Scientist: The target is a flavodoxin-like domain-containing protein from Thermodesulfobacteriota.

Target sequence: MDLYYFSYTGTSKEIALALARRFNAIPKEIKTYSFPYSFWLLLSFIPGFEIRANFEPPQSPYGVLVFPKWTFNCPPVTYFLKKISFEKLILIITYGGWREIPYGEYYKKLASKNCKEVEVIYIKRKLWERKKELSLLEIERNIKEVLNQFK

Starting minibinder: SEEELRERAEELFREIIRLLQRKFGPGIVDSDRVFEKFKKSLQTQSPEEAREVLRRLRRFYRRAQ

Modelled complex:
Amino acid sequence: MDLYYFSYTGTSKEIALALARRFNAIPKEIKTYSFPYSFWLLLSFIPGFEIRANFEPPQSPYGVLVFPKWTFNCPPVTYFLKKISFEKLILIITYGGWREIPYGEYYKKLASKNCKEVEVIYIKRKLWERKKELSLLEIERNIKEVLNQFK
Amino acid sequence: SEEELRERAEELFREIIRLLQRKFGPGIVDSDRVFEKFKKSLQTQSPEEAREVLRRLRRFYRRAQ
Repeated sequence: MDLYYFSYTGTSKEIALALARRFNAIPKEIKTYSFPYSFWLLLSFIPGFEIRANFEPPQSPYGVLVFPKWTFNCPPVTYFLKKISFEKLILIITYGGWREIPYGEYYKKLASKNCKEVEVIYIKRKLWERKKELSLLEIERNIKEVLNQFK
Repeated sequence: SEEELRERAEELFREIIRLLQRKFGPGIVDSDRVFEKFKKSLQTQSPEEAREVLRRLRRFYRRAQ
């Protein structure tokens, strides 16, 4: 299982690192330019806009990607998803509280161009902050179920 | 009108680009490419989506000043 993340303010990173410990995996950061936050926010208004990013190549047919919801677009993630393929990919989207479903559906459609099966898990940031252990266990169960979990 | 909504959103997006260029320098991003992509994407959005874009751009502009 390849475990990727992109994070600016830390919640997606925190979730990815916690999952890396649970699955005994090495977390793979998607790295990009050091733009000021306000530039990233401005660019997020452009659906489909890519910003080049660097990342370790996939080594498994199964992927997990943790990333934030910005207004309409997270440009380094958009770049990443156009460049990789998996048999199964799980998108874990951290969000504040608005329009997460359309955002996730957009990325599910984008990723499905290169990946056979794509599933989306939504994590409200405030729920993670309040109930980290319960949220982590639920995410772990969903990952195992999607990736042919033990029964 | 819908056309007026898009024109206002485009104008504000350009003003925000100028504001950020003044604060961080003009070379951070290709501003013309970014603006043209914004214009194109806005034309494919519904009136409700365009109103939300304008609302969020106004909030952003106020906070960036």

All structures and binding outcomes here come from computed predictions, not measurements.

What does the binder swap Phe24Met do to binding?

Colleague: It impairs predicted binding. Phe24, in the binder's first helix, rests against target Pro36, and with methionine there the binder has no reliable placement. An aromatic ring often stacks well on proline, and a flexible chain may be a poor substitute. The starting design remains the parent, the best design so far, on which the next mutant is built.

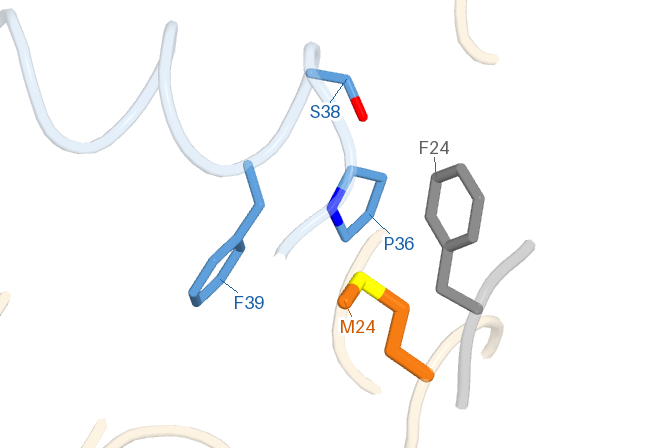
Phe24Met near target Pro36, Ser38 and Phe39, with the old side chain gray, the new one orange and target residues blue. In every panel, a dashed line is a polar contact in that particular model; the discussion ignores those that don't recur across predictions.

Scientist: What's the verdict on Ile17Lys, Phe24Met and Glu52Gln together?

Colleague: Unfavorable: weaker predicted binding, so the parent stays. In the parent's first helix, Ile17 grazes target Leu42 and Phe24 meets target Pro36, while Glu52 in the third helix lies against target Trp98. The mutant cannot be placed with confidence. Phe24Met is unfavorable by itself, so what the other swaps contribute is unclear.

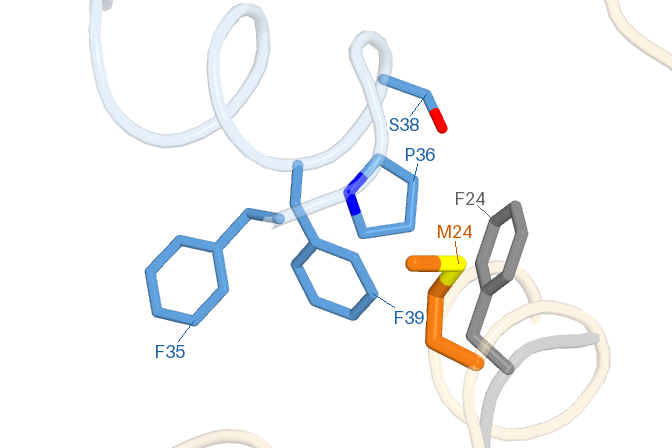
Phe24Met, with the mutant laid onto the parent's pose, near target Phe35, Pro36, Ser38 and Phe39.

Scientist: Is Leu57Met affinity-enhancing, affinity-reducing or neutral?

Colleague: Affinity-reducing in the prediction, and it is dropped. Leu57, in the binder's third helix, presses against target Phe45, whereas the mutant's position on the target is uncertain. Both side chains are hydrophobic, so leucine's branched shape may be what suits that ring.

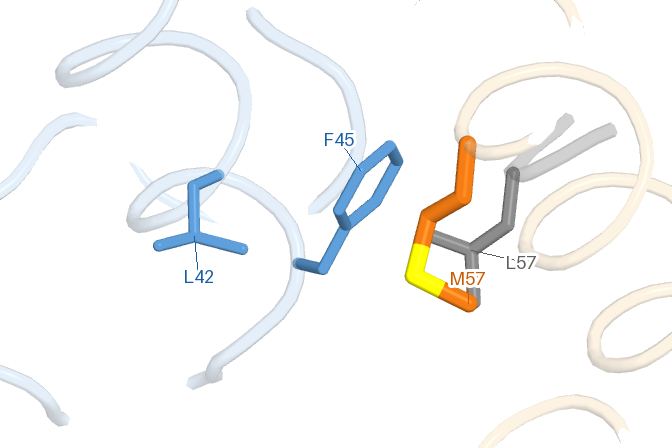
Leu57Met beside target Leu42 and Phe45.

Scientist: Does Phe13Ile tighten or loosen the modelled complex?

Colleague: It loosens the modelled complex, leaving the parent in place. From the first helix, binder Phe13 reaches target Leu42 and Ile46. The mutant yields no dependable arrangement, perhaps because isoleucine is too short to cover this nonpolar patch.

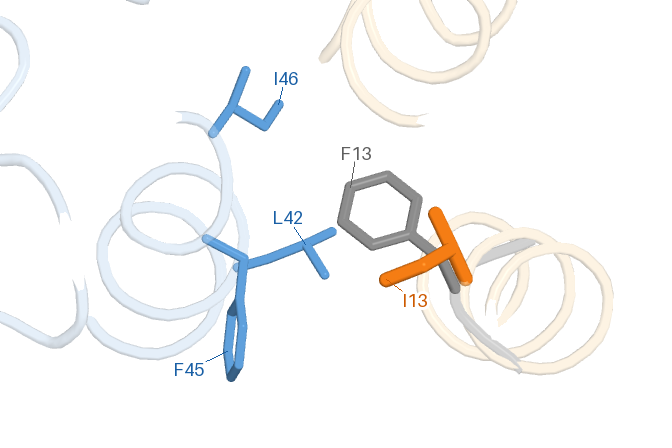
Phe13Ile, with the mutant laid onto the parent's pose, near target Leu42, Phe45 and Ile46.

Scientist: What would you expect from Gln45Arg?

Colleague: Expect much stronger binding. Gln45, in the loop between the binder's second and third helices, only brushes target Pro47 and Phe72, while arginine settles against both. Its longer chain and flat guanidinium group plausibly suit these rings better. This mutant becomes the parent.

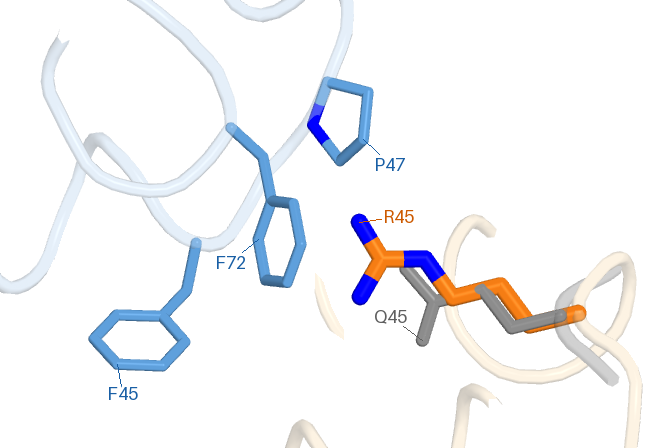
Gln45Arg beside target Phe45, Pro47 and Phe72.

Scientist: What do Ile17Leu, Arg33Ser and Leu57Val do to binding?

Colleague: They severely impair predicted binding, and none is kept. In the parent, Ile17 skims target Leu42, Arg33 in the second helix leans on target Phe49, and Leu57 meets target Phe45. The mutant has no trustworthy placement. Shortening binder residues 33 and 57 could remove packing against those aromatic rings, but no single swap can be blamed.

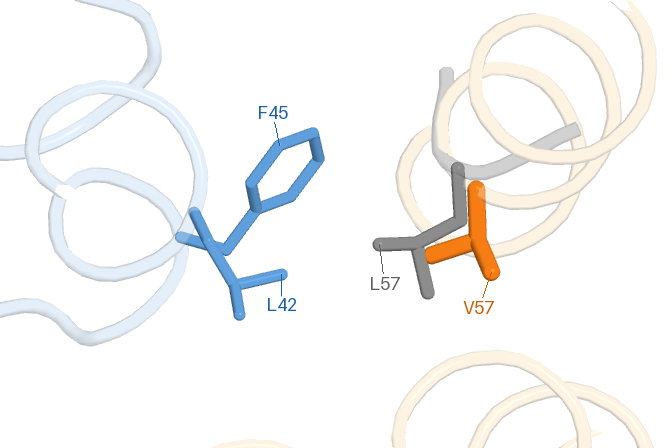
Leu57Val, with the mutant laid onto the parent's pose, near target Leu42 and Phe45.

Scientist: What's the verdict on Phe60Thr?

Colleague: Unfavorable: predicted binding weakens, so the parent stands. Phe60, in the binder's third helix, covers target Ser38, Leu41 and Leu42, and threonine keeps only Ser38. Binder Phe13, Leu20 and Arg45 also lose target Ile46, Leu42 and Pro47, respectively. Binder Glu49 gains a salt bridge to target Arg99, and binder Val53 reaches target Phe45, apparently without making up the loss.

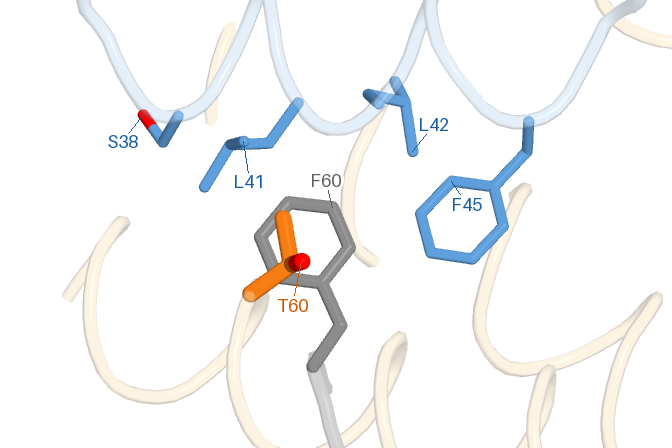
Phe60Thr beside target Ser38, Leu41, Leu42 and Phe45.

Scientist: How would you categorise Phe60Ala?

Colleague: As affinity-enhancing in the prediction, making it the new parent. Alanine gives up the ring's packing and only grazes target Leu41. Elsewhere, binder Phe13 trades target Ile46 for Phe45, binder Ser41 gains a hydrogen bond to the backbone of that Phe45, and binder Glu49 reaches target Phe72. Binder Leu20 loses target Ser38 and Leu42.

Shrinking the side chain cannot be the whole explanation, since threonine fares worse than phenylalanine. Alanine may let the binder settle differently while supporting its helix, which the polar, beta-branched threonine does less well.

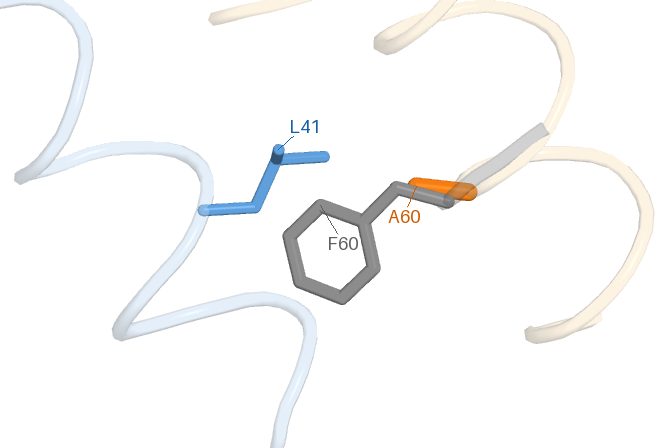
Phe60Ala, with the old binder laid onto the new pose, beside target Leu41.

Scientist: Does Phe38Ile tighten or loosen the complex?

Colleague: It greatly loosens the modelled complex and is discarded. Phe38, in the binder's second helix, lies against target Phe45 and Ile46, and with isoleucine no convincing complex emerges. Hydrophobicity alone seems insufficient here: the ring's reach and broad face probably matter.

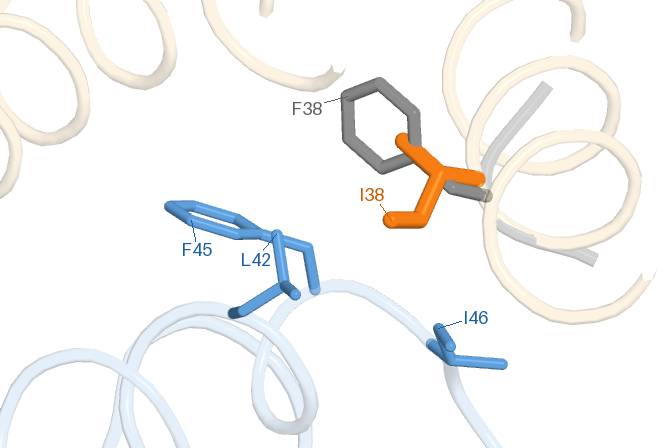
Phe38Ile beside target Leu42, Phe45 and Ile46.

Scientist: What would you expect from Arg8Glu, Ser41Ala and Arg45Met together?

Colleague: Expect much weaker binding, so the parent stays. Binder position 8, in the first helix, makes no lasting target contact either way. In the second helix, Ser41Ala removes the hydrogen bond to the backbone of target Phe45, leaving a faint touch on target Phe72. Binder Met45 keeps arginine's contact with that Phe72 and adds target Arg99.

The binder also shifts: among other changes, its Phe13 loses target Leu42 and its Phe24 moves from target Pro36 to Phe39. The missing hydrogen bond is a plausible cause, but its effect is not isolated.

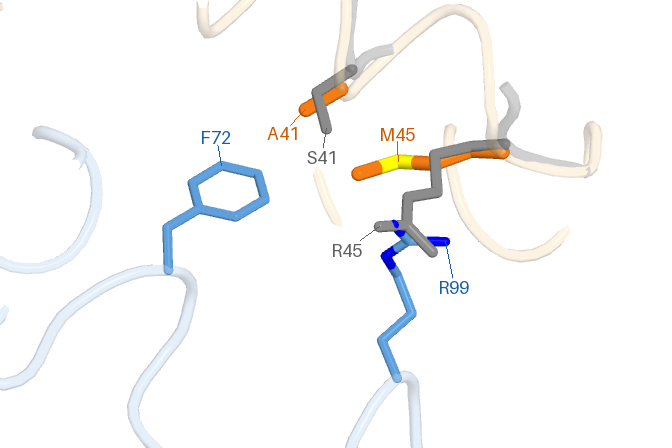
Arg45Met and Ser41Ala, with the old binder laid onto the new pose, near target Phe72 and Arg99.

Scientist: Explain what Phe13Leu, Leu57Trp and Ala60Val do to binding.

Colleague: They sharply impair predicted binding and are set aside. The parent's Phe13 contacts target Leu42 and Phe45, its Leu57 shares that Phe45, and its Ala60 lightly touches target Leu41. The mutant's placement is too uncertain to assign contacts. Removing one ring while adding bulk nearby may spoil the fit against this target helix.

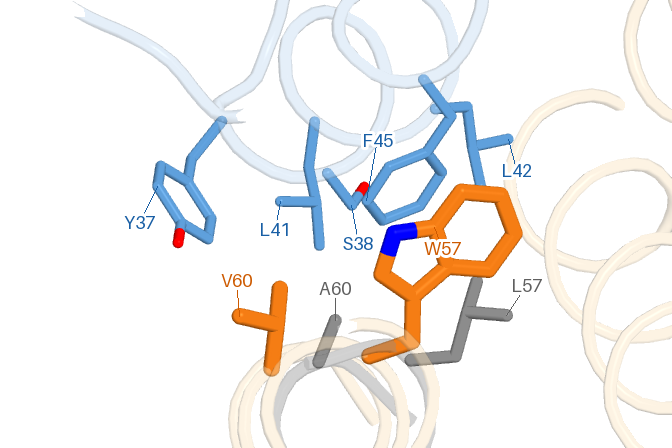
Leu57Trp and Ala60Val, with the mutant laid onto the parent's pose, near target Tyr37, Ser38, Leu41, Leu42 and Phe45.

Scientist: What's the verdict on Val29Ile, Asp32Glu and Ala64Val?

Colleague: Favorable: stronger predicted binding, and all three pass into the new parent. Ile29, in the binder's first loop, meets target Phe39 as valine does. Binder position 32, in the second helix, has no persistent target contact with either side chain. At the end of the third helix, Val64 reaches target Ser38, where alanine makes no steady contact.

Binder Leu20 also regains target Ser38, and binder Ile28 picks up target Phe35 and Phe39. The added packing may explain the gain, though the credit belongs to the set.

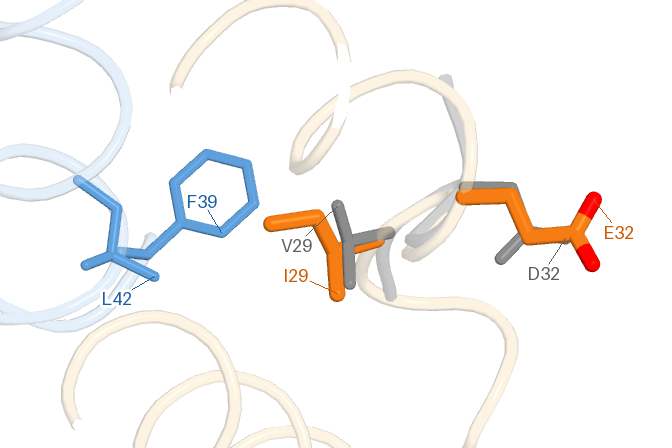
Val29Ile and Asp32Glu, shown with target Phe39 and Leu42.

Scientist: Which category does Glu49Asp fall into?

Colleague: Roughly affinity-neutral in the prediction, so the parent keeps Glu49. This third-helix glutamate lies against target Phe72, Trp98 and Arg99, forming a salt bridge with the arginine. Aspartate loses Phe72 but retains the rest, and binder Arg56 gains target Trp98. The negative charge may matter more than the length.

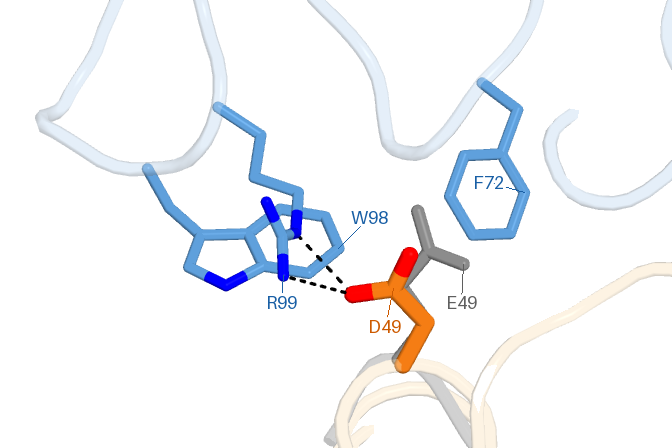
Glu49Asp beside target Phe72, Trp98 and Arg99.

Scientist: Does Ile16Leu make the complex tighter or looser?

Colleague: Looser, as modelled, so Ile16 stays. Either side chain meets target Leu42 from the first helix. The losses are elsewhere: binder Val34 leaves target Leu43, binder Arg56 stops packing against target Thr71, and the backbone of binder Ala60 loses a hydrogen bond to target Ser38. Moving the side chain's branch point may subtly alter how the helices sit.

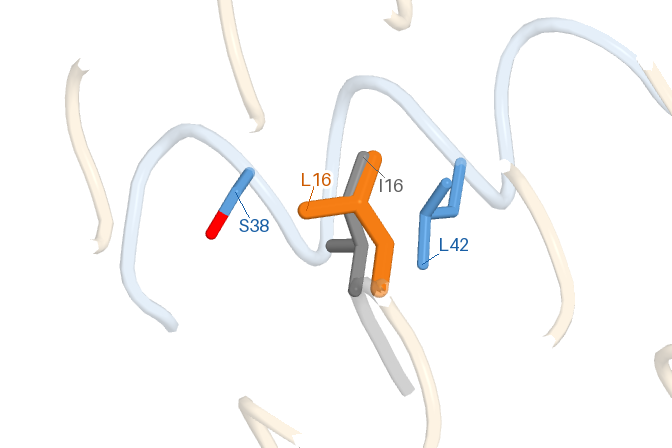
Ile16Leu beside target Ser38 and Leu42.

Scientist: What would you expect from Leu57Met on this parent?

Colleague: Expect much weaker binding, so leucine is retained. Methionine still contacts target Phe45, but the binder shifts. Its Phe13 leaves target Leu42 and Phe45 for Ile46, which its Ile17 also reaches, and its Leu20 trades target Ser38 for Leu43. Methionine falls short in both backgrounds, suggesting that leucine helps seat the binder.

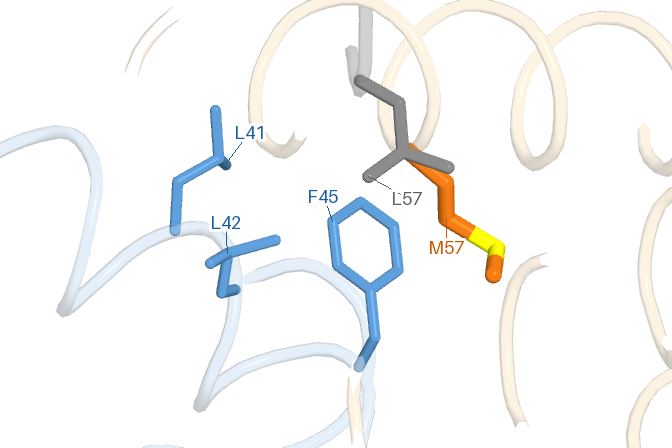
Leu57Met beside target Leu41, Leu42 and Phe45.

Scientist: What does Arg56Trp do to binding?

Colleague: It greatly impairs predicted binding and is not kept. Arg56, in the binder's third helix, lies along target Leu41, Phe45 and Thr71 and hydrogen-bonds to that threonine, despite the nearby positive charge of target Lys69. The mutant docks differently, with its tryptophan against target Tyr33, Phe35, Phe39, Phe49, Ile51 and Arg52. A rigid, bulky ring probably cannot replace arginine's slender stem and polar tip at the original site.

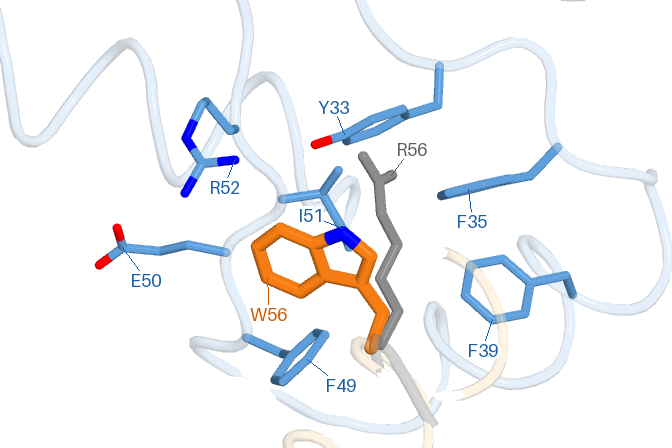
Arg56Trp, with the old binder laid onto the new pose, near target Tyr33, Phe35, Phe39, Phe49, Ile51 and Arg52.

Scientist: Which design is best overall?

Colleague: The one carrying Gln45Arg, Phe60Ala, Val29Ile, Asp32Glu and Ala64Val. It is predicted to bind far better than the start, with a confidently modelled interface.

Final sequence: SEEELRERAEELFREIIRLLQRKFGPGIIDSERVFEKFKKSLQTRSPEEAREVLRRLRRAYRRVQ

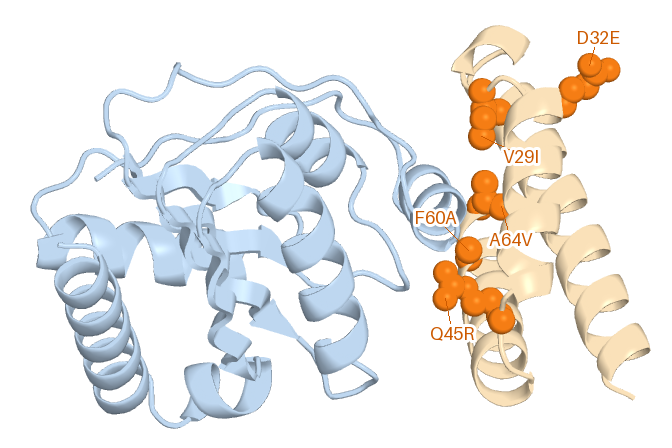
The whole final complex, with the target pale blue, the binder pale orange and side chains that differ from the start as orange spheres.

Scientist: So what does this target want from a binder?

Colleague: The predictions favor closely fitted hydrophobic side chains around target Leu42, Phe45 and Ile46: phenylalanines at binder positions 13 and 38, isoleucine at 16 and leucine at 57. Binder Phe24, Ile28 and Ile29 extend that surface over target Phe35, Pro36 and Phe39. Near target Ser38, alanine is preferred at binder position 60, and Val64 is favored as part of a combination.

Around this core, they favor binder Arg45 against target Phe72, an acidic residue at binder position 49 facing target Arg99, and binder Arg56 bonding to target Thr71. The hydrogen bond from binder Ser41 to the target backbone may also be worth keeping.

They disfavor replacing the binder's rings at 13, 24 and 38 with the aliphatic or sulfur-containing chains tried, and they disfavor tryptophan at 56 and threonine at 60. Even Ile16Leu and Leu57Met weaken predicted binding, so shape appears to count as well as hydrophobicity.